# Substitutions in a nanobody designed against a Bacteroidota/Chlorobiota thioesterase

Target thioesterase: MDSEIIELESSTKIRVRYAETDKMGFVYNGMYFTYFEVGRTEMMRKAGLPYSELEKLGYQLPLVSAHVDFKSPAFYDDELEIVAHLKFEKKATMKINYNIFRDNSTIAEGYTVHSFINAVTKKPVRPPKVFIEALESASKQK

Starting nanobody, numbered sequentially along the chain: QVQLVESGGGLVQAGGSLRLSCAASGSTSSINRMGWYRQAPGKQRELVAAIFRRGATIYADSVKGRFTLSRDNAKNTVYLQMNSLKPEDTAVYYCNVIGDDEYWGQGTQVTVSS

Predicted complex (target, then binder):
Amino acid sequence: MDSEIIELESSTKIRVRYAETDKMGFVYNGMYFTYFEVGRTEMMRKAGLPYSELEKLGYQLPLVSAHVDFKSPAFYDDELEIVAHLKFEKKATMKINYNIFRDNSTIAEGYTVHSFINAVTKKPVRPPKVFIEALESASKQK
Amino acid sequence: QVQLVESGGGLVQAGGSLRLSCAASGSTSSINRMGWYRQAPGKQRELVAAIFRRGATIYADSVKGRFTLSRDNAKNTVYLQMNSLKPEDTAVYYCNVIGDDEYWGQGTQVTVSS
């Protein structure tokens, strides 16, 4: 059965470091995009196609846009769970959704949008076959 | 939770062949990719070949046409058939398994003499 949507979800934990917080002890607002990056990078690694290997295969996934909603502050030494969720529709861009939790509380949520380019020419490409196949293999679809 | 058993390395003359084997056991249902990396002395470890759970394969450019990766799903085992070996293929070859976690074999030496 051919599915037009591939779904992946990945969870990663991080510990907030002192350098990531402001004078009031709050995680800097922009830091949440770095936490999103941790989440999607780990999701791709677990799928068997880490960013570094994708680049060696001739492709890159530049960020086109990003969004974050701040729900509750995070502080130095908090343990945060970063959940990345991908519904991949095999289109020219790919949107990854994120939720960041401390225990049972939502800290932040948002998304990033990525395009596919040839790593040498920097020109747009369709989603590479190897990328689709890696995601299909990591998905629990049957 | 995944245990890897590698075999098949050794010394061979240029132009010869070797077959590496890696069997995975334990919590194998989470495996998304199995394959081989190699590392020559003083060099960074590099991907040689990998097979994804659904059967797609990737190969390093330097081994395409000479190396063939195959899999026996019933045994959770991958085989790397290495033909037309060159001295440049001399390295420690590591089985690698990726899924929820990443696992590495102990490494097996492949030495190709000129």

Every structure and outcome here is computed, and no binding has been measured.

## p.Asn32Leu

The CDR1 substitution p.Asn32Leu is predicted to be very harmful relative to the starting design, the initial template. The nanobody's Asn32 hydrogen-bonds to the backbone of target Lys46 and rests against target Ala138. Leucine has no polar group to offer that backbone, which may explain why the mutant cannot be placed reliably.

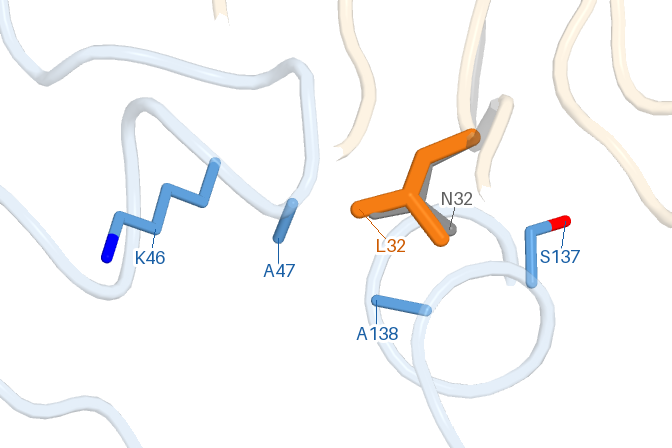
p.Asn32Leu overlaid on the template pose near Lys46 and Ala138, with the old side chain gray, the new one orange and target residues blue. These views use one predicted model apiece and draw its polar contacts as dashes; the text goes by what most predictions agree on, which may be fewer bonds.

## p.Gly99Leu

In CDR3, p.Gly99Leu is predicted to be harmful. Glycine and leucine both merely graze target Lys46, so the added bulk gains nothing locally. Nanobody Ile58 picks up a contact with target Val130, but the contacts do not explain the decline.

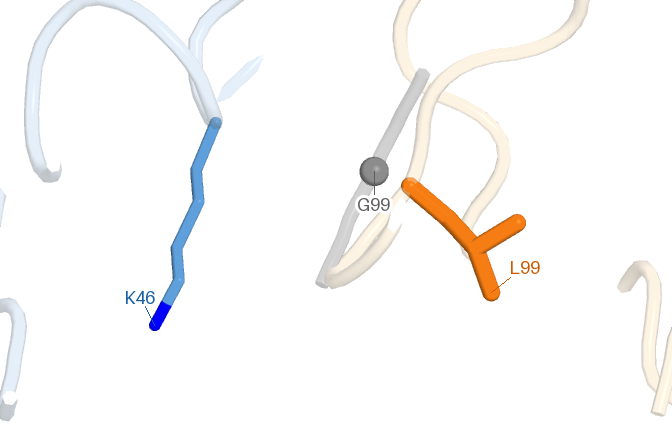
p.Gly99Leu beside target Lys46.

## p.Arg54Pro

The prediction for p.Arg54Pro, in CDR2, is that it is severely damaging. Arg54 lies against the target's helical Glu136 and Ser137, bonding to the Glu136 backbone through its side chain and to Ser137 through its own backbone. Proline lacks hydrogen-bond donors and restricts the loop, and the modelled pose becomes uncertain.

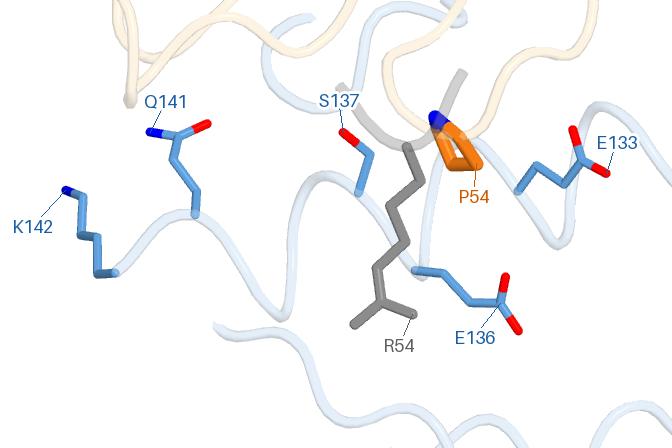
p.Arg54Pro near target Glu133, Glu136 and Ser137.

## p.Arg54Leu

At the same position, p.Arg54Leu is also predicted to be very harmful, with no dependable pose. Leucine keeps a normal backbone, so proline's rigidity cannot account for both results. The shared loss is a long, positive side chain beside the acidic target Glu136.

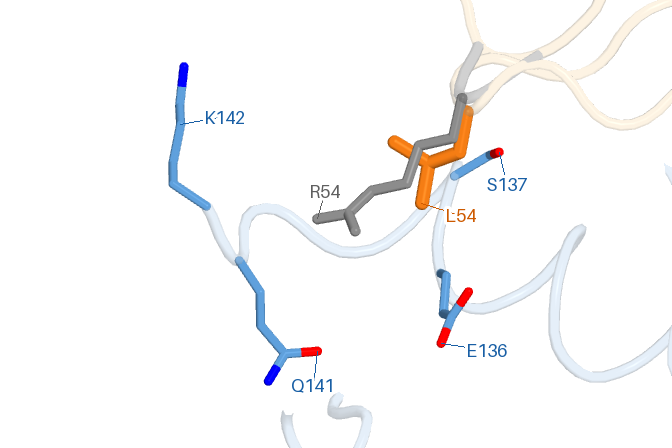
p.Arg54Leu overlaid on the template pose near target Glu136 and Ser137.

## p.Asn32Arg + p.Arg53Lys + p.Ala56Met

Together, p.Asn32Arg + p.Arg53Lys + p.Ala56Met are predicted to be advantageous, and this mutant becomes the template. Arg32 preserves the asparagine's contacts with target Lys46 and Ala138. In CDR2, Lys53 stays against target Ser137 but loses arginine's hydrogen bonds to the backbone of Ser137 and Ser139.

Where Ala56 touched only target Glu133, Met56 reaches Lys129 and Val130 as well, and its backbone bonds to Glu133. Nanobody Phe52 gains contacts with target Val130 and Glu133, and framework Leu47 meets target Glu53. Broader packing along the helix plausibly helps, although this mutant cannot separate the three substitutions.

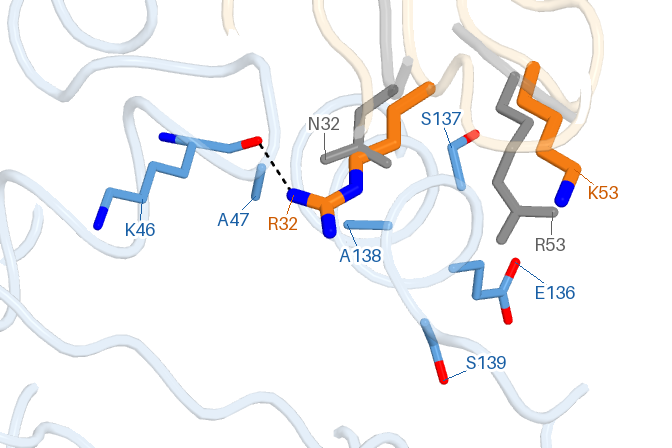
p.Asn32Arg and p.Arg53Lys near target Lys46, Ser137, Ala138 and Ser139.

## p.Arg33Gln

The CDR1 substitution p.Arg33Gln is predicted to be highly damaging. Arg33 lies against Gly48 in a target loop, hydrogen-bonds to its backbone and forms a salt bridge with target Glu53. Glutamine can donate hydrogen bonds but is shorter and uncharged, and the model no longer settles on a binding position.

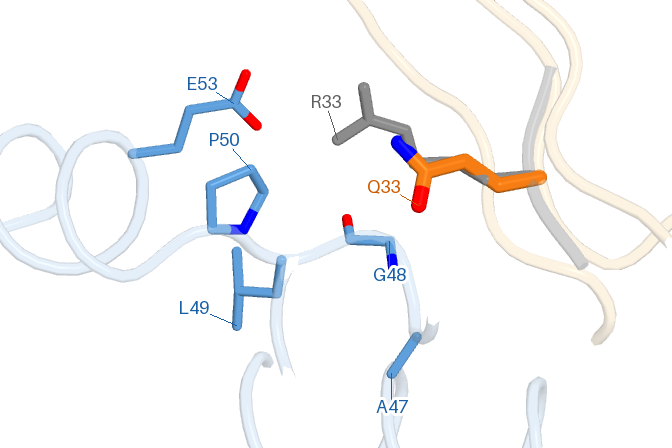
p.Arg33Gln overlaid on the template pose near target Gly48 and Glu53.

## p.Phe52Trp

Enlarging a CDR2 aromatic ring through p.Phe52Trp is predicted to be very harmful. Phe52 sits between target Gly48 and the helix bearing Val130, Glu133, Ala134 and Ser137. The mutant has no trustworthy pose, perhaps because the indole is too broad for this space.

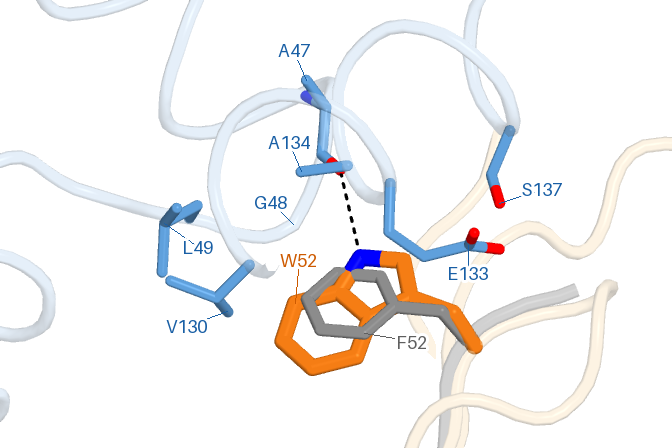
p.Phe52Trp among target Gly48, Val130, Glu133, Ala134 and Ser137.

## p.Arg33Asn

With p.Arg33Asn, the predicted effect is again severely damaging, and placement is unreliable. Asparagine is neutral and even shorter than glutamine, making it unlikely to span target Gly48 and Glu53 as arginine does.

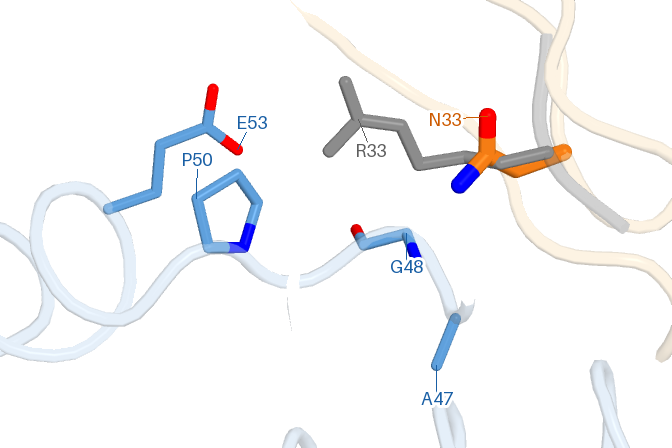
p.Arg33Asn overlaid on the template pose near target Gly48, Pro50 and Glu53.

## p.Arg33Ile

The hydrophobic replacement p.Arg33Ile is predicted to be very harmful, leaving the complex poorly defined. Isoleucine could in principle pack against target Gly48, but its side chain supplies neither the hydrogen bond nor the salt bridge with Glu53.

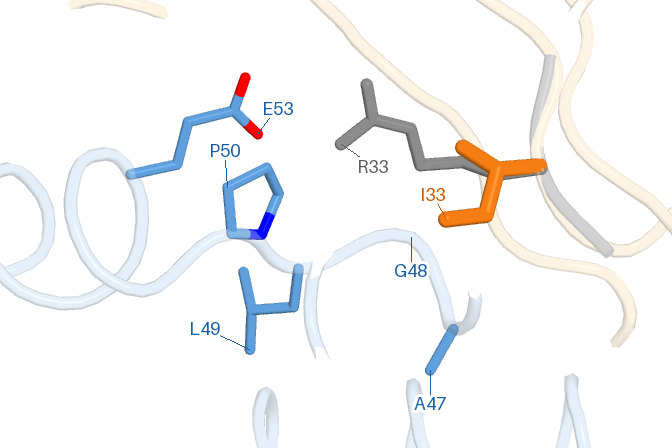
p.Arg33Ile overlaid on the template pose near target Gly48, Leu49 and Glu53.

## p.Phe52Tyr

Although it adds only a hydroxyl, p.Phe52Tyr is predicted to be highly damaging to this template, and no credible pose emerges. The longer, more polar ring may fit less readily where phenylalanine meets target Gly48, Val130 and Ala134.

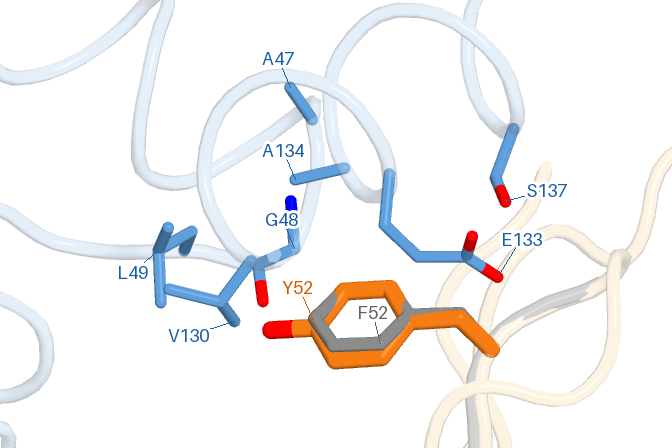
p.Phe52Tyr overlaid on the template pose near target Gly48, Val130 and Ala134.

## p.Arg33Gly

Removing the side chain through p.Arg33Gly is predicted to be very harmful, again without a secure placement. Polar, hydrophobic and minimal replacements thus fare alike, suggesting that crowding is not the common problem and that target Gly48 and Glu53 call for arginine's reach and charge.

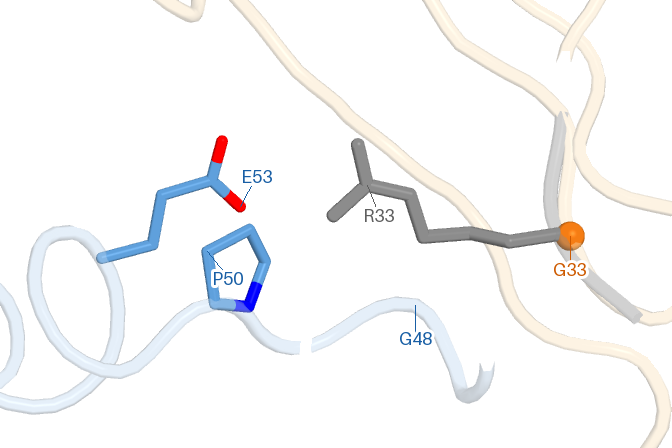
p.Arg33Gly overlaid on the template pose near target Gly48, Pro50 and Glu53.

## p.Arg32Met

The substitution p.Arg32Met is predicted to be severely damaging, and the binding position becomes uncertain. Methionine retains much of arginine's length but cannot donate a side-chain hydrogen bond to the backbone of target Lys46. As with leucine, the potential to pack against target Ala138 appears insufficient.

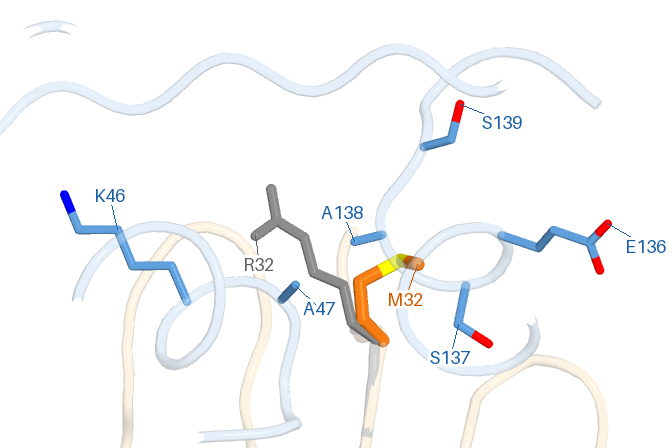
p.Arg32Met overlaid on the template pose near target Lys46 and Ala138.

## p.Phe52Leu

A smaller side chain, introduced by p.Phe52Leu, is predicted to be very harmful and yields no reliable complex. Leucine is hydrophobic but lacks the flat ring that lies between target Gly48 and the helix. Shape therefore seems to matter alongside hydrophobicity.

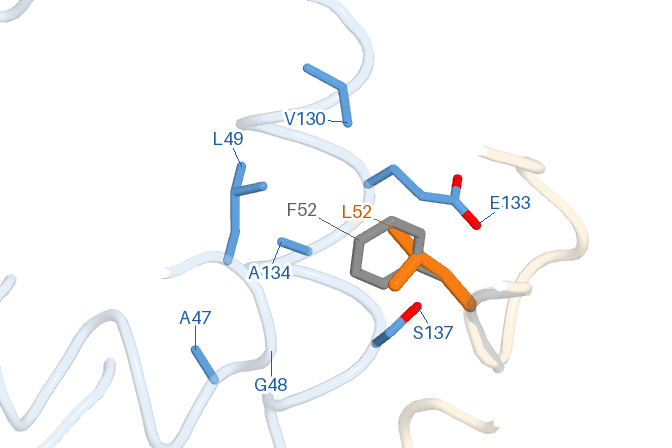
p.Phe52Leu overlaid on the template pose near target Gly48, Val130 and Ala134.

## p.Arg32Asn

The reversion p.Arg32Asn is predicted to be helpful and is carried into the template. Both residues bond to the backbone of target Lys46 and touch Ala138, so local contacts do not explain the gain, though CDR3 Asp100 now forms a salt bridge with target Lys140. The earlier triple mutant's advantage evidently came from p.Arg53Lys, p.Ala56Met or both, since it grows without Arg32.

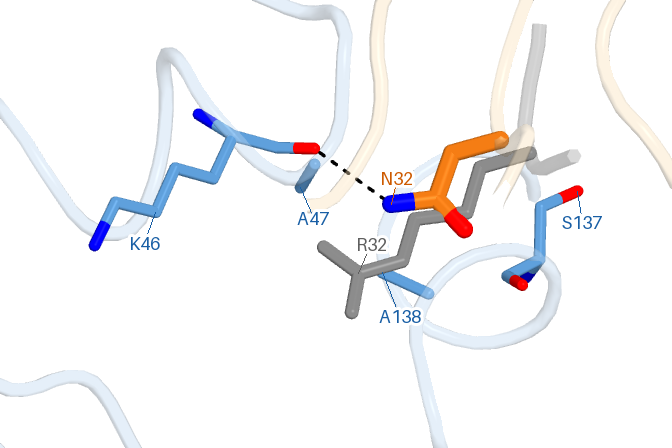
p.Arg32Asn near target Lys46, Ala47 and Ala138.

## p.Ile98Met

In CDR3, p.Ile98Met is predicted to be advantageous, and the mutant becomes the template. Ile98 contacts target Lys46 and Gly48, whereas Met98 contacts Gly48 and Pro50. The flexible, unbranched chain may follow this loop better and reach the nonpolar proline ring. A new salt bridge between nanobody Glu102 and target Arg45 may also contribute.

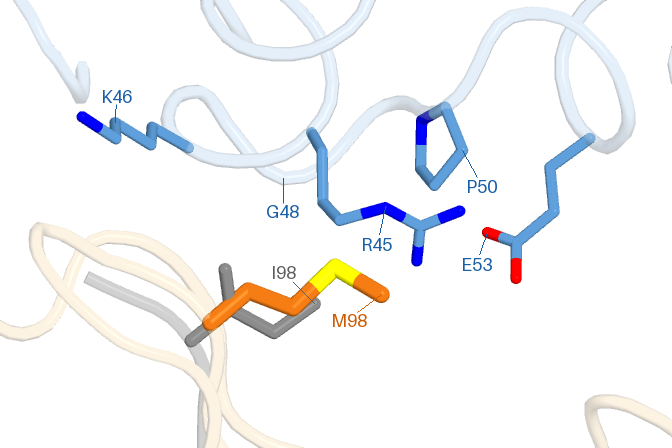
p.Ile98Met near target Arg45, Lys46, Gly48 and Pro50.

## p.Lys53Val + p.Met56Asn + p.Met98Phe

The combination p.Lys53Val + p.Met56Asn + p.Met98Phe is predicted to be highly damaging, with no convincing pose. Valine shortens the side chain beside target Ser137, asparagine replaces the nonpolar chain covering target Lys129, Val130 and Glu133, and phenylalanine brings a rigid ring to target Gly48 and Pro50. Any of these could disturb the fit, and none can be blamed individually.

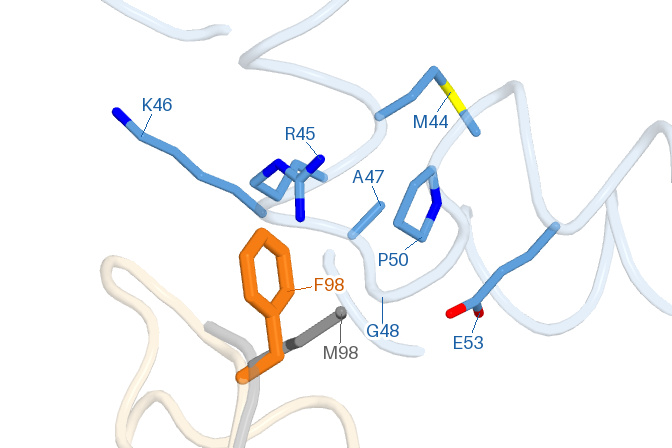
p.Met98Phe overlaid on the template pose near target Gly48 and Pro50.

## p.Phe52Tyr with Asn32 and Met98

On the current template, p.Phe52Tyr is predicted to be harmful, though less so than before. Tyrosine keeps phenylalanine's contacts with target Gly48, Val130, Glu133 and Ala134 and adds a hydrogen bond to the Gly48 backbone. That bond may not repay the cost of burying a hydroxyl. The milder outcome suggests that the rest of the interface influences how much a substitution costs.

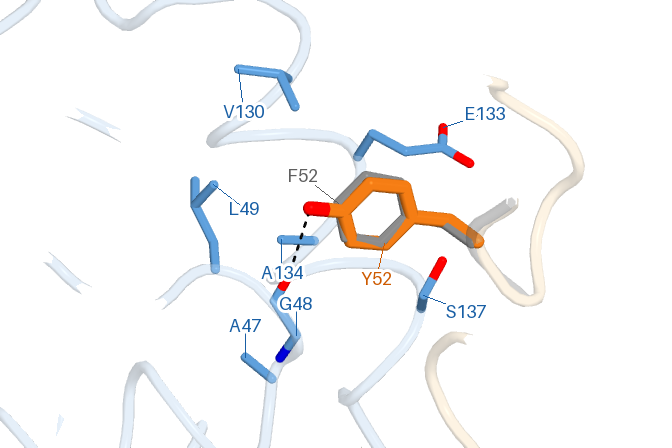
p.Phe52Tyr among target Gly48, Val130, Glu133 and Ala134.

## p.Asn32Trp

The bulky replacement p.Asn32Trp is predicted to be very harmful, and the nanobody loses its well-defined placement. Tryptophan has a hydrogen-bond donor, but its rigid ring probably cannot present it to the backbone of target Lys46 as asparagine and the flexible arginine can.

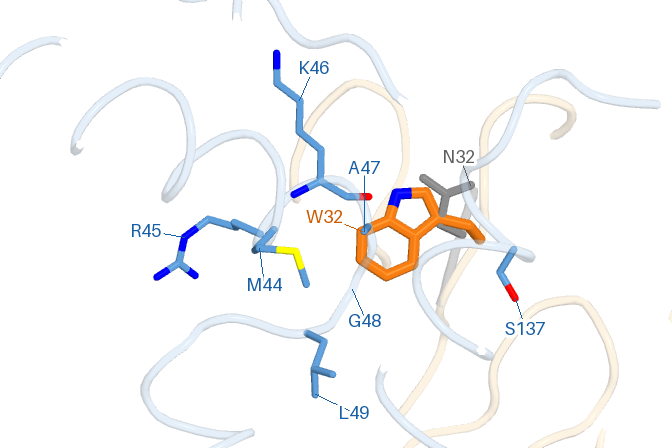
p.Asn32Trp overlaid on the template pose near target Lys46, Ala47 and Gly48.

## The resulting design

The best design carries p.Arg53Lys + p.Ala56Met + p.Ile98Met. Together these are predicted to be highly advantageous over the starting nanobody, and the interface is modelled with confidence.

Final nanobody: QVQLVESGGGLVQAGGSLRLSCAASGSTSSINRMGWYRQAPGKQRELVAAIFKRGMTIYADSVKGRFTLSRDNAKNTVYLQMNSLKPEDTAVYYCNVMGDDEYWGQGTQVTVSS

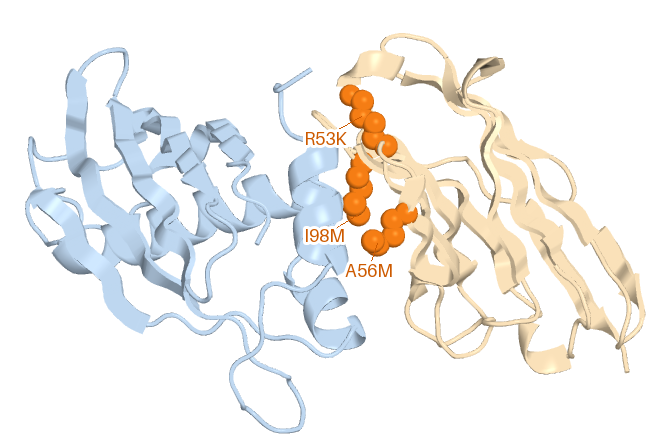
The final complex, with the target pale blue, the nanobody pale orange and side chains that differ from the start as orange spheres.

## What the predictions favor

Around the target's Gly48 loop, the predictions favor well-placed hydrogen-bond donors in CDR1. Nanobody position 32 prefers asparagine, with arginine a less favorable alternative, to bond with the Lys46 backbone. Position 33 appears to need arginine to link Gly48 and Glu53. A flexible, nonpolar methionine at position 98 covers Gly48 and Pro50. Framework Tyr37 and Leu47 also meet target Glu53, and CDR3 Glu102 pairs with target Arg45, although these three were never varied.

Along the target helix from Lys129 to Ala138, the predictions favor phenylalanine at nanobody position 52 and arginine at 54, which forms a salt bridge with Glu136 in the final model. Lys53 and Met56 are supported as a pair, with the methionine supplying broad packing. The CDR2 backbone adds hydrogen bonds to target Glu133 and Ser137.

The changes to avoid are leucine, methionine or tryptophan at position 32, shorter neutral residues at 33, a larger, hydroxylated or aliphatic side chain at 52, proline or leucine at 54, leucine at 99, and the combination of Val53, Asn56 and Phe98.